# Nanobody mutations against a putative pterin-4-alpha-carbinolamine dehydratase

Target, a putative pterin-4-alpha-carbinolamine dehydratase: MVHKLTSEERKTRLERLPQWSAVPGRDAIQRSLRFADFNEAFGFMTRVAIKAQEMNHHPEWFNVYNRVDVTLSTHDADGLTERDIELALFIDAVAAHARPAS

Starting nanobody, numbered sequentially along its chain: QVQLQESGGGLVQPGGSLRLSCAASGFIFGYYYMYWVRQAPEKGLEWVSTINYSGSSTYYKDSVKGRFTVSRDNAKNTLYLQMNSLKPEDAAQYYCAKHEFTDDGTGGLFESRGQGTQVTVSS

In silico complex, binder last:
């Protein structure tokens, strides 16, 4: 049984994730990232995919060329859980080392 | 440049229906979440509905759930809001909005919106 974050827990956790936005109407967070090119975007996605599989917790994402939109929520909990927060922090760390779009 | 143009508002009796449209241009429409927001006189913007890239997932403010249906036609670059069983509290200026991102995530959710279309519900 996964634990859905309470409103207070969500607020506290999201203070660590200033580049992520709440999705209006859904207990989910979303970040859009742009990279220098497709190779950088795909490399980012590959690193995130490996982590997601280790966690058995996978993002919803959308990719065109150098843009990746990542949406995180836990379907079994119908909302955000600690697993979403953990994956979001990992994504931020990976994104910090990738070449951004100029 | 991003352009959003809402239409379909009007005056309706309580219990009536309206269908709003939002014509989009200046961006690749299917690459973005889209939103409906509304603003009543002397009030701030209120979120009404969210729709994902393809239209496969939709979300609604509790007070309109079951009465309003958001949809999109990506081939026509158009967002829709079907509003049924309208109530006086639904009266507002309605806007469609495109989600805005920056590379550092500092963009506002509702900053790209059109001029709006007025919905008036009178008894």
């Amino acid at each position: 049984m996964v634990h859905k974050l309470t409103s207070e827990e969500r607020k506290t956790r999201l203070e660590r994730l200033p580049q992520w936005s709440a999705v209006p109407g859904r207990d989910a967070i979303q970040r859009s990232l742009r990279f220098a090119d497709f190779n950088e975007a795909f490399g980012f996605m590959t690193r995130v995919a490996i982590k997601a599989q280790e966690m058995n917790h996978h993002p919803e994402w959308f990719n065109v060329y150098n843009r990746v939109d990542v949406t995180l929520s836990t379907h079994d909990a119908d909302g955000l859980t600690e697993r979403d927060i953990e994956l979001a922090l990992f994504i931020d760390a990976v994104a910090a080392h990738a070449r951004p779009a100029s | 440049q991003v352009q959003l143009q809402e239409s379909g508002g009007g005056l309706v009796q309580p219990g009536g229906s309206l269908r709003l449209s939002c014509a989009a241009s200046g961006f690749i429409f299917g690459y973005y979440y889209m939103y409906w927001v509304r603003q009543a006189p002397e009030k701030g913007l209120e979120w009404v509905s969210t729709i994902n890239y393809s239209g496969s997932s939709t979300y609604y403010k509790d007070s309109v759930k079951g009465r309003f249906t958001v949809s999109r036609d990506n081939a026509k670059n158009t967002l829709y809001l079907q509003m049924n069983s309208l109530k006086p509290e639904d009266a507002a200026q309605y806007y469609c909005a495109k989600h805005e991102f920056t590379d550092d995530g500092t963009g506002g959710l509702f900053e790209s919106r059109g001029q709006g279309t007025q919905v008036t519900v009178s008894s």

All structures and binding outcomes here were computed predictions, and none was measured.

1. The first mutant changed Y to L at position 59 in CDR2, where the tyrosine lay against target R26. Prediction placed it below the starting nanobody, which remained the working design. No reliable bound pose emerged, but leucine may have lacked the flat face that lets a ring rest against arginine.

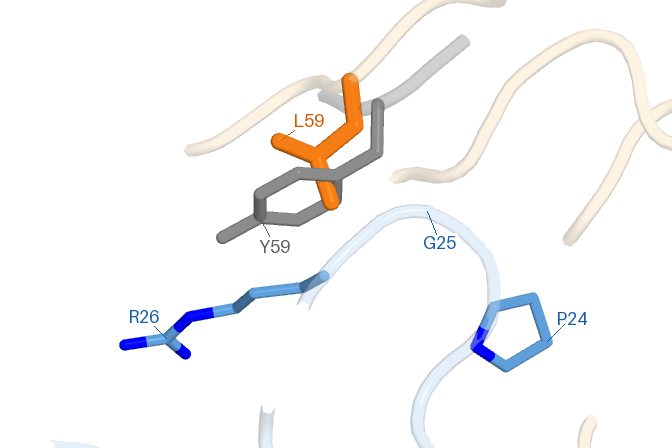
Y to L at position 59 near target P24, G25 and R26, with the old side chain gray, the new one orange and target residues blue. Here and below, any dashes link polar atoms that lie close in one sampled model; the description keeps to bonds found in a majority of the models.

2. Next came Y to E at position 32, Y to M at 35 and T to F at 50. Binder Y32 had hydrogen-bonded to target R67, while Y35 touched target P24 and T50 bonded to that proline's backbone. Predicted binding was far weaker. The pose was uncertain, and the three effects could not be separated.

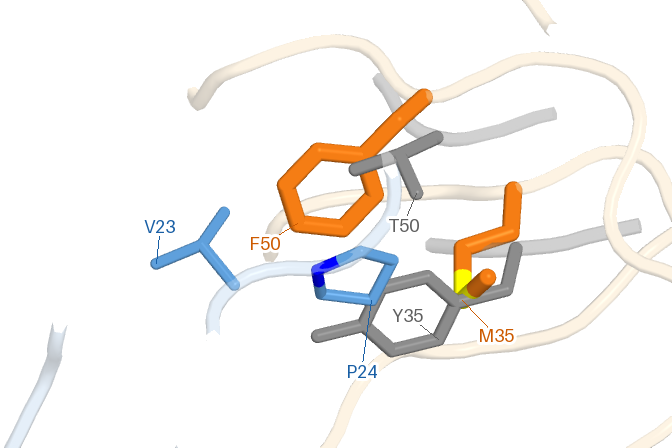
T to F at position 50 and Y to M at 35, with target V23 and P24.

3. This mutant combined Y to E at position 53, Y to F at 59 and D to E at 104. Binder Y53 had contacted target F62 and D69, Y59 met target R26, and D104 grazed target Q19. The computed verdict was greatly reduced binding. No pose was dependable, though a glutamate beside target D69 could have brought charge repulsion.

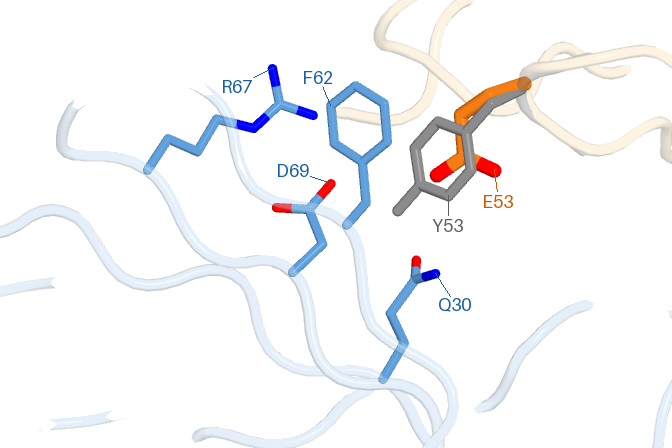
Y to E at position 53, overlaid on the earlier pose, with target F62 and D69.

4. The mutations were Y to F at position 31, Y to R at 59 and G to A at 105. The old residues had respectively met target F62, V64 and R67, leaned on target R26, and brushed target P18 and Q19. The complex was predicted to form far less readily. Its geometry was unresolved, but placing arginine near target R26 was one plausible cost.

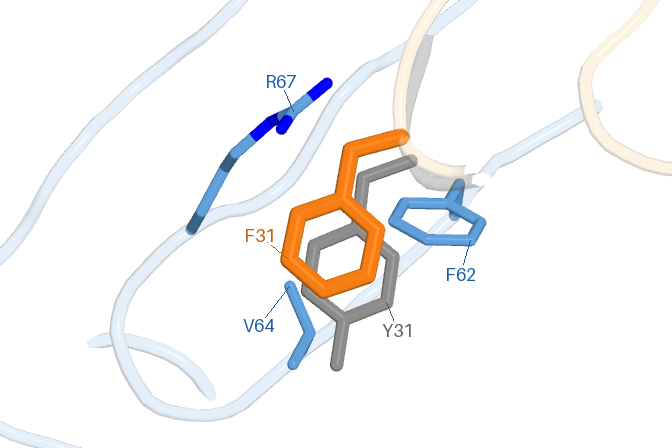
Y to F at position 31, with target F62, V64 and R67.

5. G to I at position 107 altered a CDR3 residue with no stable target contact. Modelled binding moved upward, and this became the working design. Isoleucine rested against target S21 and made a backbone hydrogen bond to it, while binder Y33 and Y59 gained hydrogen bonds to target R26. Any of these additions may have helped.

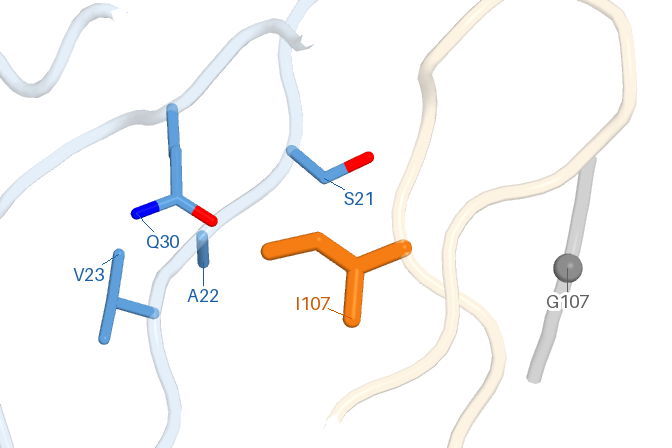
G to I at position 107, with the old binder overlaid on the new pose, near target S21, A22 and V23.

6. F to L at position 29 and H to Q at 99 accompanied I back to G at 107. Binder F29 had no lasting contact, H99 hydrogen-bonded to target Q30, and I107 held target S21. The set was a predicted gain and was carried forward. Glutamine kept the bond, while L29 and G107 made no steady contact, so the contacts did not explain the improvement.

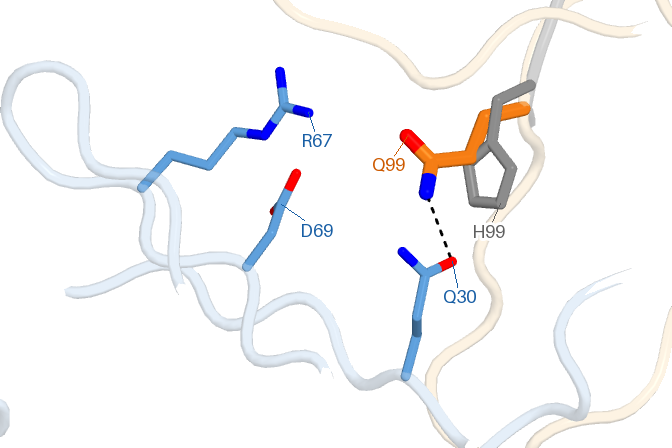
H to Q at position 99, with target Q30, R67 and D69.

7. Y to F at position 59 removed the hydroxyl from the ring beside target R26. Prediction put the mutant about level with the working design, which was retained. Phenylalanine preserved the packing. Together with the earlier leucine result, this suggested that the ring mattered more than its hydroxyl.

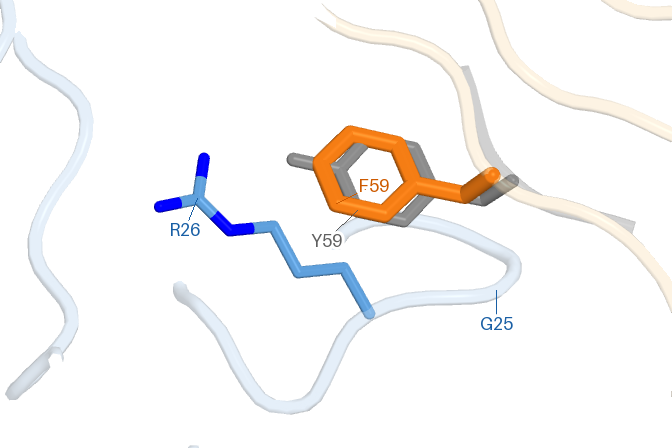
Y to F at position 59, with target G25 and R26.

8. Y to W at both positions 53 and 59 enlarged the rings facing target F62 and D69, and target R26, respectively. Computed binding was much weaker. Binder W59 kept its contact, while W53 spread onto target E60 and W61 but lost the hydrogen bond to target D69. That loss or the extra bulk may have been responsible.

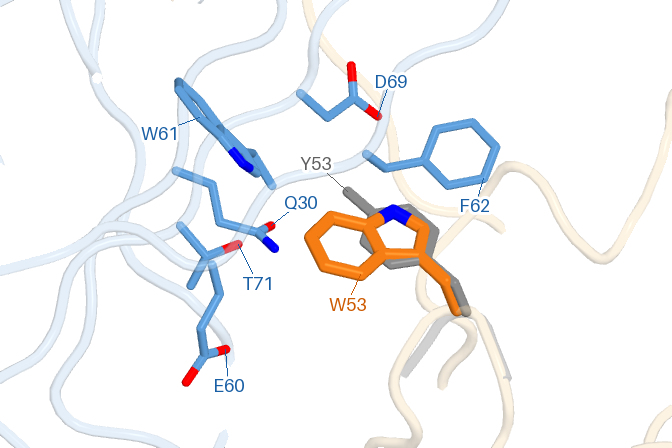
Y to W at position 53, with target E60, W61, F62 and D69.

9. This mutant carried Y to S at position 31, Y to L at 35 and D to S at 103. Binder Y31 had covered target F62 and V64, Y35 met target P24, and D103 skimmed target Q19. The predicted verdict was reduced binding. Binder S31 no longer reached target V64, and although L35 still touched target P24, binder F110 did not. Thinner packing was a likely cause.

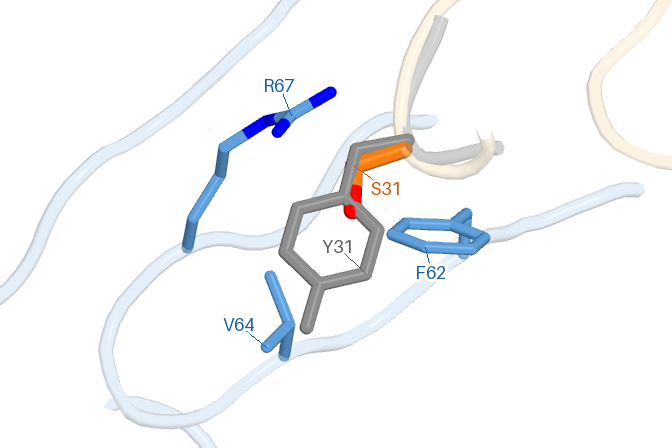
Y to S at position 31, with target F62, V64 and R67.

10. G to F at position 30, Q to T at 99 and D to S at 103 came together. Binder Q99 had bonded to target Q30, while G30 and D103 grazed target F62 and Q19, respectively. The modelled complex formed far less readily. Binder F30 settled against target F62, but T99 and S103 lacked steady contacts, and packing on target R67 and D69 diminished. These losses may have outweighed the added ring.

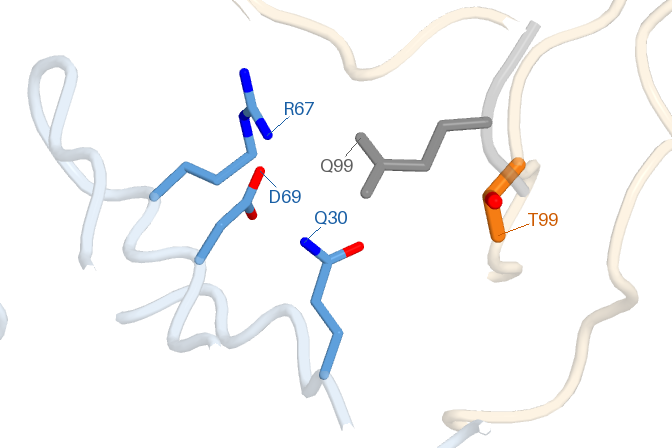
Q to T at position 99, with target Q30, R67 and D69.

11. Y to F at positions 31 and 53 was joined by D to G at 103. Both tyrosines had touched target F62, with Y53 also bonding to target D69, and D103 had brushed target Q19. Predicted binding moved sharply downward. Binder F31 kept its contacts and G103 touched the target only lightly, but F53 lost target D69. This implicated the Y53 hydroxyl without isolating it.

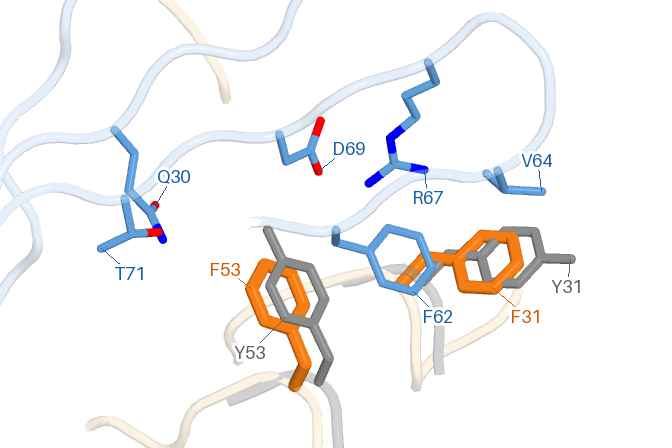
Y to F at positions 31 and 53, with target F62, V64, R67 and D69.

12. D to E at position 103 lengthened a side chain that just reached target Q19. The mutation was roughly neutral for predicted binding and was not kept. Glutamate offered the same charge and the same glancing contact, which probably explained the tolerance.

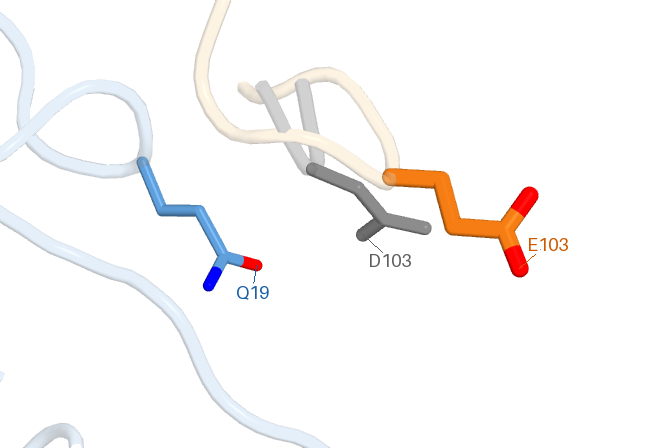
D to E at position 103, with target Q19.

13. The next mutant paired Y to Q at position 33 with D to Q at 104. Binder Y33 had rested on target V23, and D104 had skimmed target P18 and Q19. Prediction ranked it below the working design. Binder Q104 retained those light contacts, but Q33 left the valine and only grazed target Q30 and T71, suggesting a cost from lost hydrophobic packing.

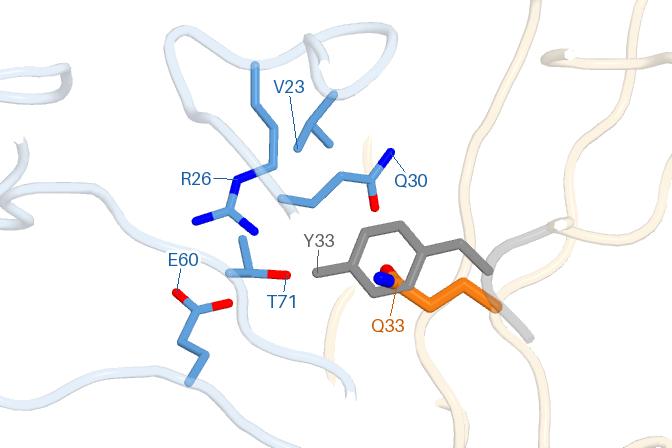
Y to Q at position 33, with target V23, Q30 and T71.

14. S to R at position 57, which had no stable contact, accompanied Q to T at 99, the partner of target Q30. Binding was predicted to be weaker. Binder R57 formed a salt bridge with target E60 but approached the positive target R26, and T99 again lost the hydrogen bond. Either the repulsion or the shorter threonine could have contributed.

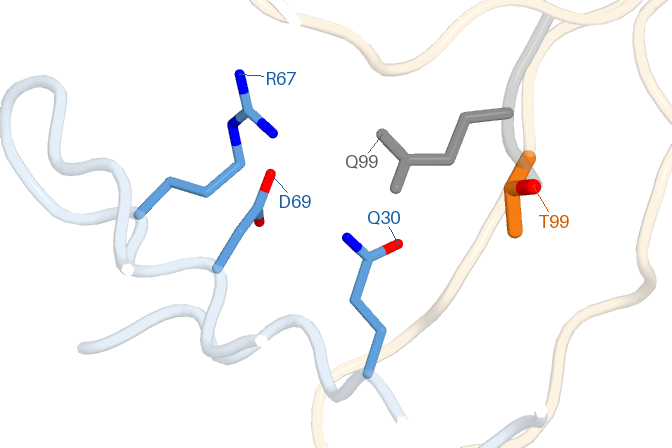
Q to T at position 99, with target Q30, R67 and D69.

15. Here the mutations were Y to W at position 32, Y to M at 35 and G to T at 105. The tyrosines had lain against target R67 and P24, respectively, and the glycine had brushed target P18, Q19 and S21. The computed verdict was greatly reduced binding. Binder W32 and M35 kept their partners, but T105 had none, and binder F110 left target P24. That also happened in the L35 mutant, hinting that Y35 helped position F110.

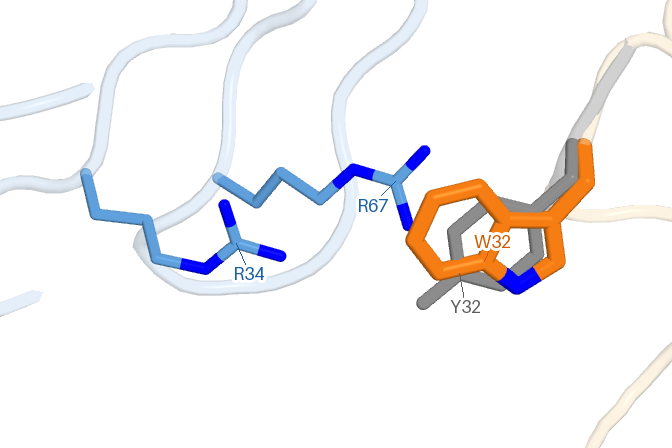
Y to W at position 32, with target R34 and R67.

16. G to K at position 108 came with L to Y at 109. The glycine had no steady contact, and the leucine scarcely reached target P24. The complex was predicted to form far more readily, making this the working design. Binder K108 made no stable contact, but Y109 lay against target S21 and P24 and hydrogen-bonded to the backbone of target A22. Binder D104 and G105 gained backbone hydrogen bonds to target R31 and S32, respectively, although Q99 released target Q30 and F101 left target D69. CDR3 seemed to have settled into a closer fit.

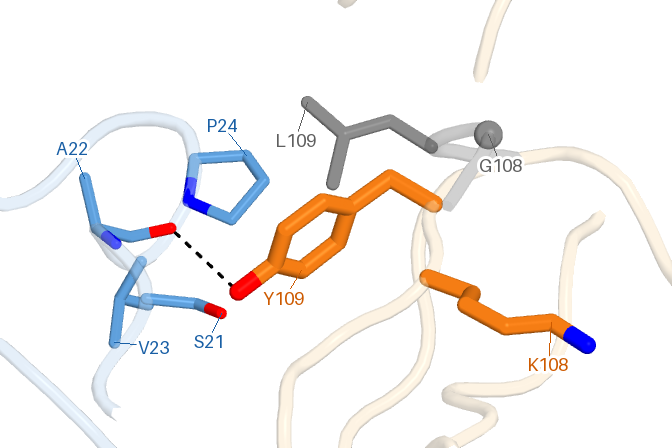
L to Y at position 109 and G to K at 108, with target S21 through P24.

17. Y to M at position 109 replaced the tyrosine contacting target S21, A22 and P24. Modelled binding moved downward, so tyrosine stayed. Methionine held only the proline, and the backbone bonds to target R31 and S32 disappeared, although the bond to target Q30 returned. Tyrosine therefore appeared to support the wider loop as well as its own contacts.

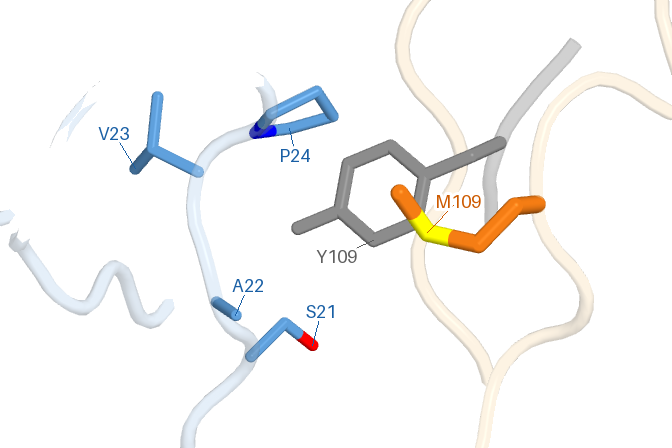
Y to M at position 109, with target S21 through P24.

The best design overall was mutant 16, predicted to bind far better than the start. It carried F to L at position 29, H to Q at 99, G to K at 108 and L to Y at 109.

Final sequence: QVQLQESGGGLVQPGGSLRLSCAASGFILGYYYMYWVRQAPEKGLEWVSTINYSGSSTYYKDSVKGRFTVSRDNAKNTLYLQMNSLKPEDAAQYYCAKQEFTDDGTGKYFESRGQGTQVTVSS

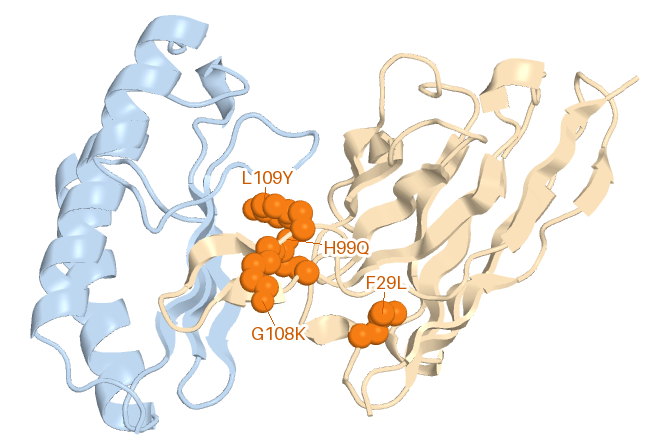
The final complex, with the target pale blue, the binder pale orange and side chains differing from the start as orange spheres.

The predictions favored an aromatic binder surface around the target loop from S21 to R26. Binder Y35, W47, Y109 and F110 surrounded target P24, T50 bonded to its backbone, and Y33 covered target V23. Position 109 did best with tyrosine, which offered both packing and a hydrogen bond, while position 59 accepted tyrosine or phenylalanine against target R26.

On the target's strands, the favored design set binder Y31 over target F62 and V64, Y32 against target R67, and Y53 against target F62 with a hydrogen bond to target D69. Binder F101 and the CDR3 backbone engaged target Q30 through S32. The predictions disfavored replacing the interface tyrosines with nonaromatic residues or tryptophan, removing the Y53 hydroxyl, and placing like charges near target R26 or D69, though most of these cautions rested on mutants with several changes.